A tryptophan sits among the nonpolar side chains on a helical face of our target, a bacterial transposase domain-containing protein. What should a binder set against such a surface?

The target sequence, which may be a single domain of the protein: MSTKSTRGSPRGADATASIYSITESAKANGHEPFWYWMYVLERLPFIRTNEELDTLLPWVITPEFIKAYFKNRVFGHLR

The starting minibinder, 86 residues long: MSFEDFSSEEKKKALEERKKRIIEETGLTEEELERKISERRPSPSEAGEMFGDFVEAVKKGEKISRRDLVEFRITILAFLEWLSNQ

The predicted pose of the binder on its target:
Amino acid sequence: MSTKSTRGSPRGADATASIYSITESAKANGHEPFWYWMYVLERLPFIRTNEELDTLLPWVITPEFIKAYFKNRVFGHLR
Amino acid sequence: MSFEDFSSEEKKKALEERKKRIIEETGLTEEELERKISERRPSPSEAGEMFGDFVEAVKKGEKISRRDLVEFRITILAFLEWLSNQ
Repeated sequence: MSTKSTRGSPRGADATASIYSITESAKANGHEPFWYWMYVLERLPFIRTNEELDTLLPWVITPEFIKAYFKNRVFGHLR
Repeated sequence: MSFEDFSSEEKKKALEERKKRIIEETGLTEEELERKISERRPSPSEAGEMFGDFVEAVKKGEKISRRDLVEFRITILAFLEWLSNQ
């Protein structure tokens, strides 16, 4: 019936709306959303504390850091 | 000059590398993974729901099952592909 599950999951609704809000916040803080979420995808399995989780916030982590992180990993060297 | 801003090939490589990692960790074939990605037909709402559940589990110190982590990774990959097409 519902084409989207957001209406059927009120427990996650506030956090779910966060994907759009976080993406817009990332854009507002100068991030490219693709690389921001790629970084989050790579780091989230290793996060164990709320303090570590907070370092992923788009107003905390900088676009320059993320760009440098992937520049080294995409090419496998420092070029 | 920013290499990230001008290299869609680098985005493609990064996506393929993460798909490869998931295949290695799960034992899925590439064909099975691509099918799971296409079956998602993700909206941002579905990706957001899974992300929120993951964040809440981390905040509570709960163990996240290996299956839930795999589902999250697949959903975010589908979201990234959707995002790159906007």

That tryptophan is the target's W37, and the binder meets the site around it mainly through helices 1, 3 and 4. All structures and binding effects here are model predictions, so experiments might show something different. Each design makes a few swaps in the reference, the best binder so far.

What happens with D to G at position 5, F to I at position 51 and K to R at position 59?

Result: Predicted binding is about the same, so the starting design remains the reference. In helix 3, I51 keeps the target's W37 but gives up its I22 and L44, while R59 hydrogen-bonds to target N50 and reaches L53. Loss and gain may cancel. G5, in a loop, has no lasting contact.

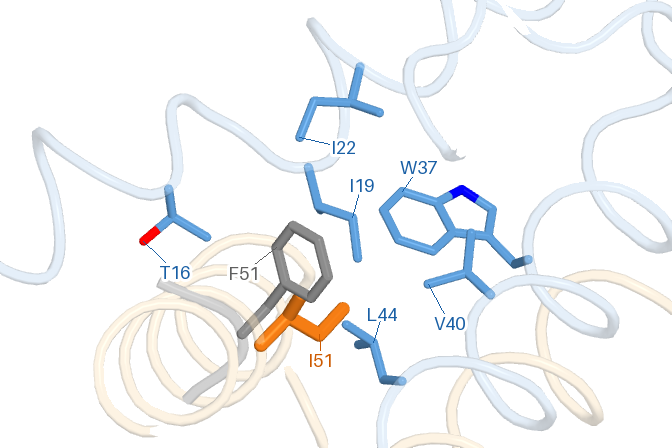
F to I at position 51, with the old side chain gray, the new one orange, and target residues including I22, W37 and L44 blue. Each close-up shows one of several predicted models, with close polar atoms joined by dashes; the discussion ignores those that don't recur across predictions.

How about D to P at position 5, E to K at position 10 and E to Q at position 49?

Result: Expected affinity hardly moves, and the swaps are dropped. K10 in helix 1 keeps target F75, adds W35 and hydrogen-bonds to the F70 backbone. Q49 trades target T6 for A15, and P5 only grazes target K67. Extra contacts need not improve a design.

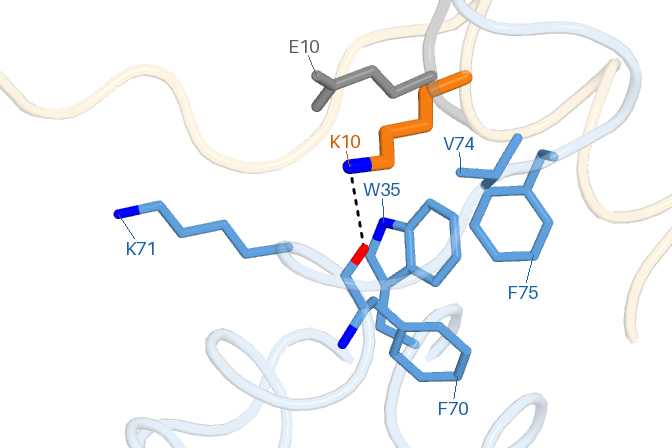
E to K at position 10, near target W35, F70 and F75.

What follows from K to M at position 11, A to V at position 47 and K to R at position 59?

Result: This design is more likely to bind, by the model, and becomes the reference. M11 in helix 1 gives up a salt bridge to target E32 but stays against F34 and W35. V47 in helix 3 meets target W37, while R59 only brushes the target in the shifted pose. Nonpolar side chains plausibly suit these aromatic rings, though no swap is isolated.

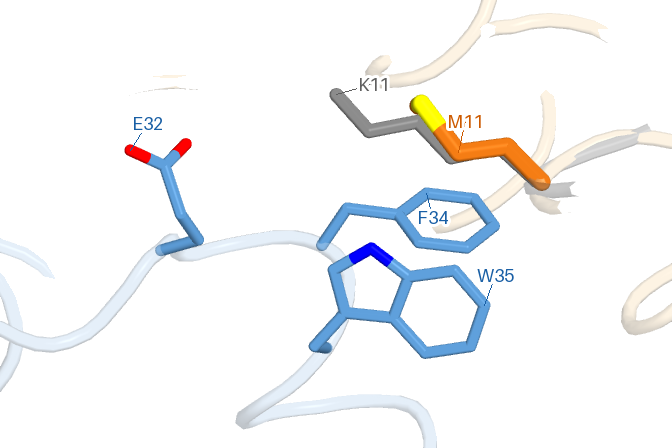
K to M at position 11, beside target E32, F34 and W35.

In helix 4, what do L to Y at position 80 and L to Q at position 83 do?

Result: They are expected to reduce affinity sharply. The leucines lie against the target's P33, F34, W37 and M38, whereas the new design cannot be placed reliably. Polar groups and added bulk may suit this patch poorly.

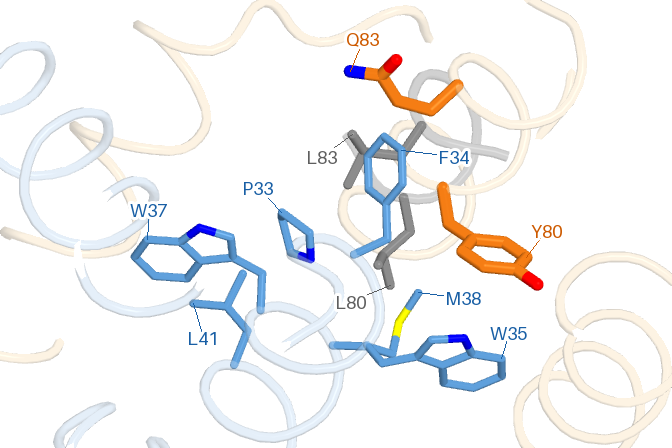
L to Y at position 80 and L to Q at position 83, with target P33, F34, W37 and M38.

What about D to Q at position 5 with A to I at position 14?

Result: Binding becomes far less likely, by the model. The reference's D5 forms a salt bridge with target K67, which Q5 lacks. I14 in helix 1 keeps target W35 and adds V74, but the pose moves and the binder's F3 and F6 lose contacts. Either crowding or the missing charge could be responsible.

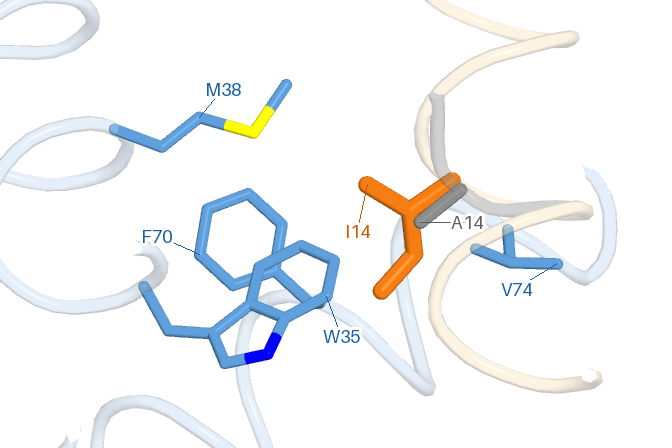
A to I at position 14, with target W35, M38 and V74.

How does the binder respond to S to N at position 2 and P to W at position 44?

Result: Predicted affinity falls. N2 scarcely reaches the target. W44 in helix 3 keeps target I19 and exchanges Y20 for T16 and T23, while the binder's V47 leaves target W37. The large ring may push the helix out of place.

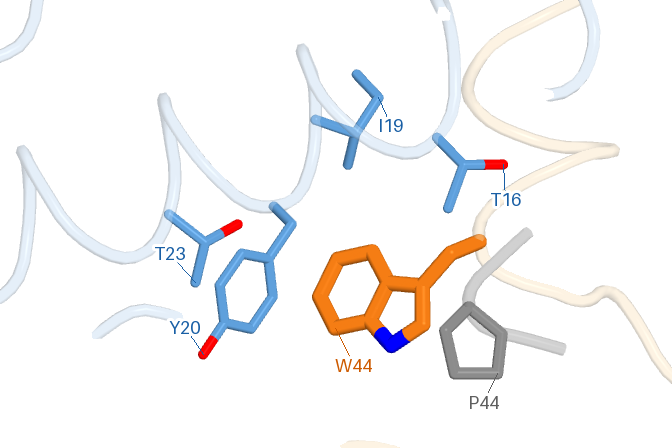
P to W at position 44, among target T16, I19, Y20 and T23.

What comes of F to E at position 54 and L to F at position 80?

Result: The pair is expected to reduce affinity. F54 in helix 3 covers target L44, I47 and L53, but E54 retains only L44, and a charge probably fits that greasy cluster badly. F80 has the same partners as the leucine, though its shape could also carry a cost.

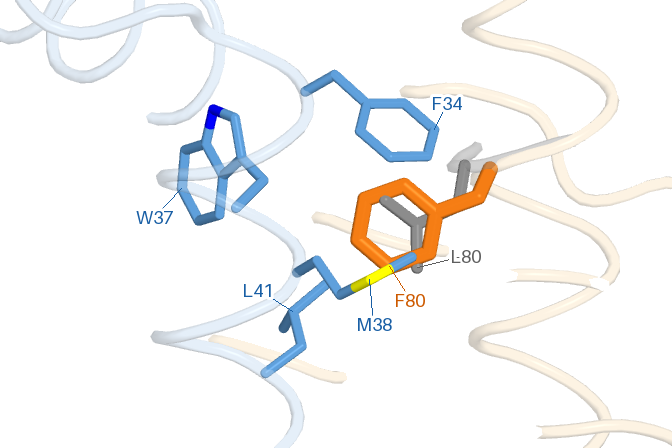
L to F at position 80, facing target F34, W37 and M38.

And I to T at position 22 with R to E at position 73?

Result: The model sees little difference, and the reference stands. T22 loses a marginal contact with target L41. E73 in helix 4 lets go of target P45 but still rests on L41, which suggests that this contact depends more on the side chain's carbons than on its charge.

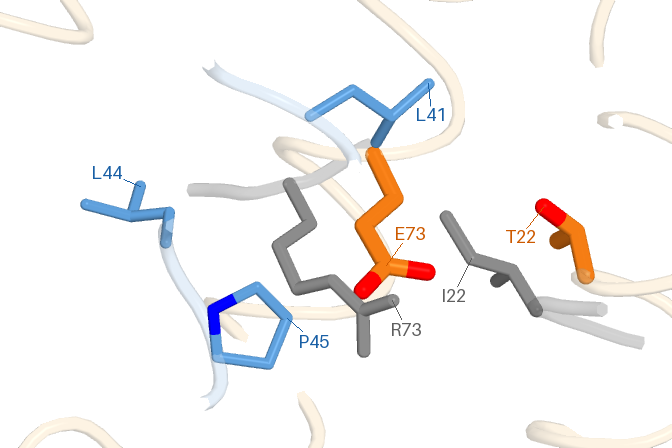
R to E at position 73 and I to T at position 22, with target L41, L44 and P45.

What if M to K at position 11 accompanies R to F at position 73?

Result: The design is less likely to bind, by the model. K11 restores the salt bridge to target E32, while F73 holds target P45 but leaves L41. This fits a preference for methionine at binder position 11, although the phenylalanine and the altered pose may share the blame.

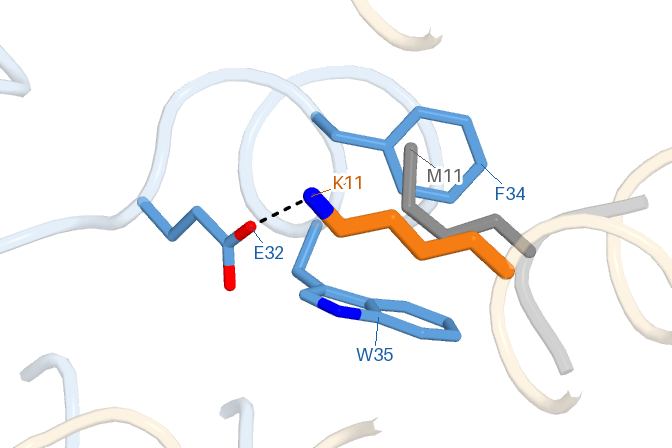
M to K at position 11, beside target E32, F34 and W35.

Where do L to E at position 15 and V to T at position 47 lead?

Result: Expected affinity drops steeply. L15 in helix 1 only skims target F34 and M38, whereas E15 presses against F34. T47 moves from target W37 to I19. Both swaps put polar groups against nonpolar surface, where shedding water probably goes unrewarded.

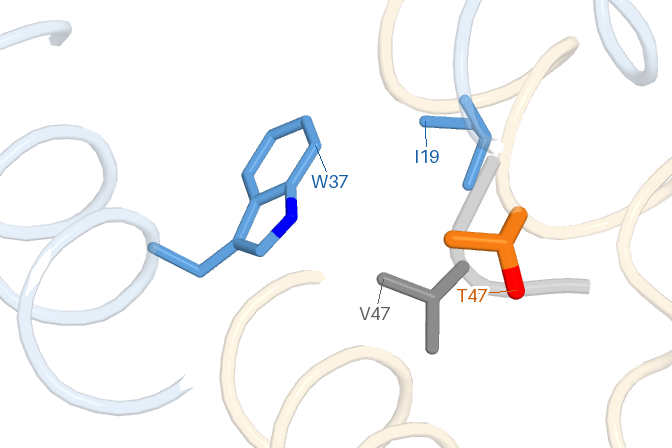
V to T at position 47, with target I19 and W37.

How do F to L at position 51 and F to W at position 54 fare?

Result: By the model, they make binding less likely. L51 keeps target W37 and gains L41, but loses I22 and L56. W54 hydrogen-bonds to the backbone of target L44 and touches P45, yet abandons I47 and L53. The new bond apparently cannot repay the lost nonpolar coverage.

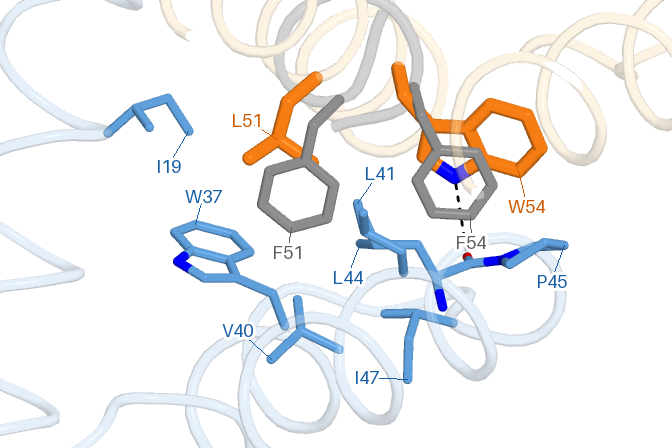
F to L at position 51 and F to W at position 54, with target W37, L41, L44, P45 and I47.

What is the effect of G to M at position 48 and D to I at position 68?

Result: The swaps are expected to reduce affinity. M48 in helix 3 reaches target I19, Y20 and T23, where glycine hardly engages. Binder position 68 has no stable partner before or after. The binder's F51 loses target L56, but the contacts offer no clear explanation.

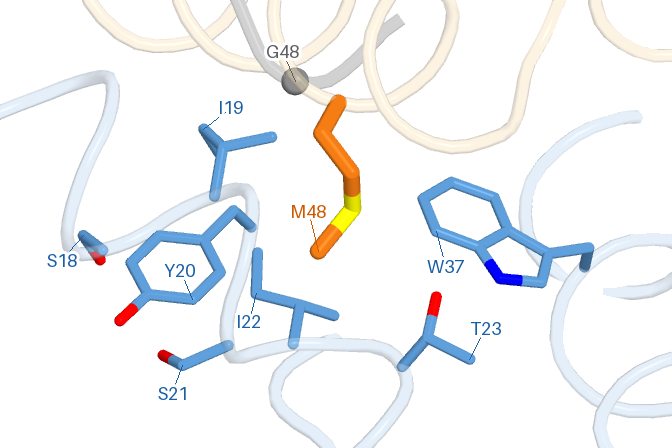
G to M at position 48, near target I19, Y20 and T23.

What about I to L at position 76 and S to K at position 84, both in helix 4?

Result: They are expected to enhance affinity, and this design becomes the reference. L76 still meets target L41, and K84 still meets target F34. The pose adjusts, settling the binder's L15 onto target F34 and M38 while its V47 and F51 leave target W37. A better overall fit is plausible, but neither swap alone can claim it.

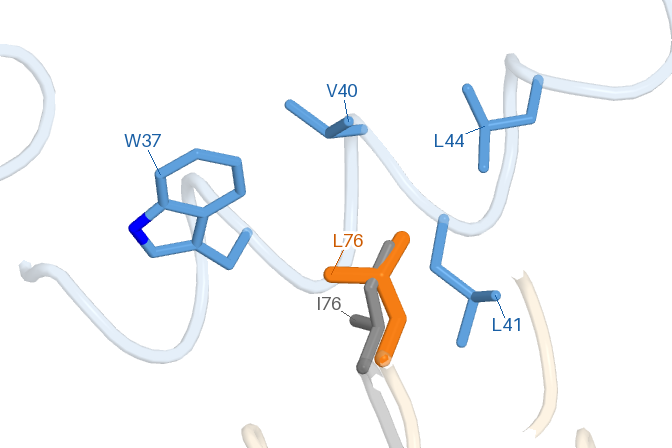
I to L at position 76, with target W37, L41 and L44.

What happens with L to F at position 76 and L to F at position 83?

Result: The design is much less likely to bind, by the model. Both rings keep the old partners, with F76 adding target W37 and F83 adding target T23. Meanwhile the binder's F6, E10 and R18 lose contacts, so extra bulk on helix 4 may unsettle helix 1 and the loop before it.

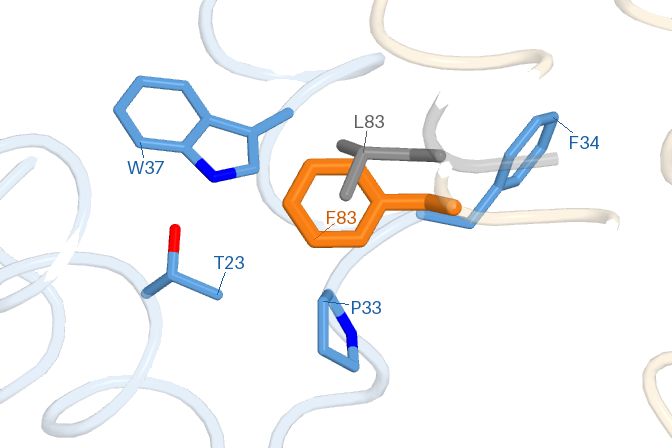
L to F at position 83, among target T23, P33, F34 and W37.

How about P to V at position 44 with F to Y at position 51?

Result: Binding is more likely, by the model, and both swaps enter the reference. V44 adds target I19 to T16 and Y20. Y51 holds target I22 and regains W37, and the backbone of binder E49 hydrogen-bonds to target R11. Together the swaps seem to seat helix 3 better.

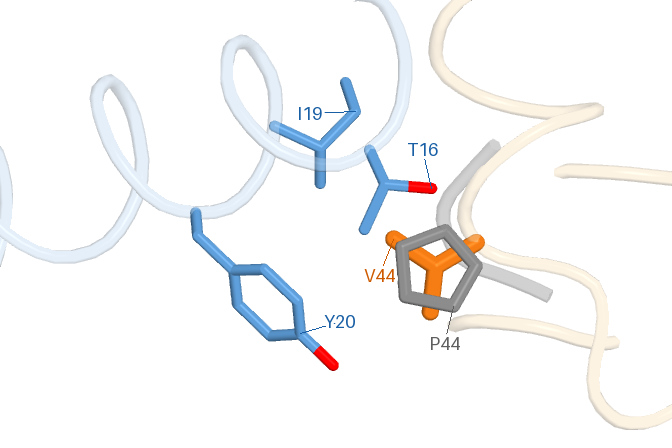
P to V at position 44, beside target T16, I19 and Y20.

What do R to S at position 18 and R to Q at position 73 change?

Result: Predicted affinity stays roughly level, so neither is kept. R18 in helix 1 lies along target M38 and L41 and forms a salt bridge with E42, whereas S18 offers only a hydrogen bond to E42. Q73 still touches target L41. Neither arginine appears essential.

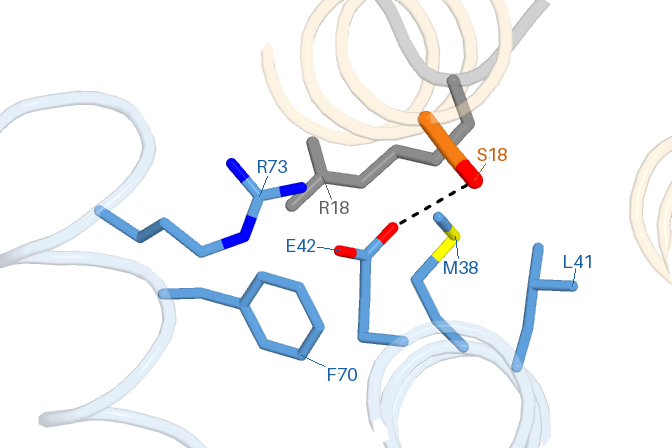
R to S at position 18, with target M38, L41 and E42.

The best design overall carries M11, V44, V47, Y51, R59, L76 and K84. By the model, it is far more likely to bind than the start, and its interface is predicted with confidence.

Its sequence: MSFEDFSSEEMKKALEERKKRIIEETGLTEEELERKISERRPSVSEVGEMYGDFVEAVRKGEKISRRDLVEFRITLLAFLEWLKNQ

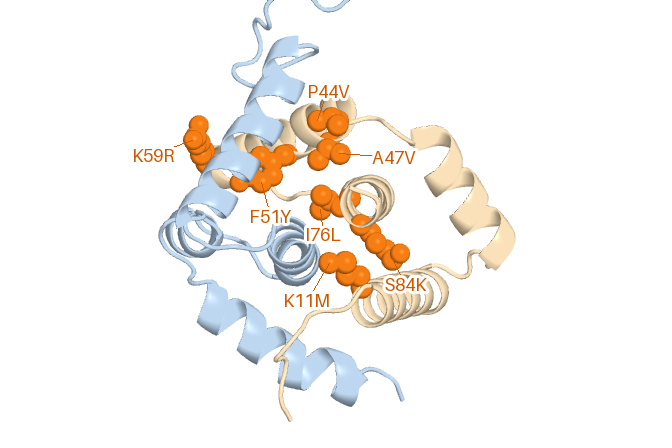
The whole final complex, with the target pale blue, the binder pale orange and side chains that differ from the start as orange spheres.

So what does this target want? Because the swaps come in groups, each preference is an inference, but the predictions favor a nonpolar face of well-matched size. On binder helix 4, that means leucines at 76, 80 and 83 over the target's F34, W37, M38 and L41. On helix 1, it means M11, a small A14 and L15 against the target's F34, W35 and M38. On helix 3, it means valines at 44 and 47 near target I19, Y51 against target I22 and W37, and F54 across target L44, I47 and L53.

Around this face, binder residues pair with the target's R11 and E42, and binder positions 18 and 73 tolerate some other polar side chains. The predictions disfavor designs with negative charge at binder position 15 or 54, polar replacements at 47 or 83, or bulkier side chains at 14, 48, 54, 76, 80 or 83, as well as tryptophan at 44, even when these touch more of the target.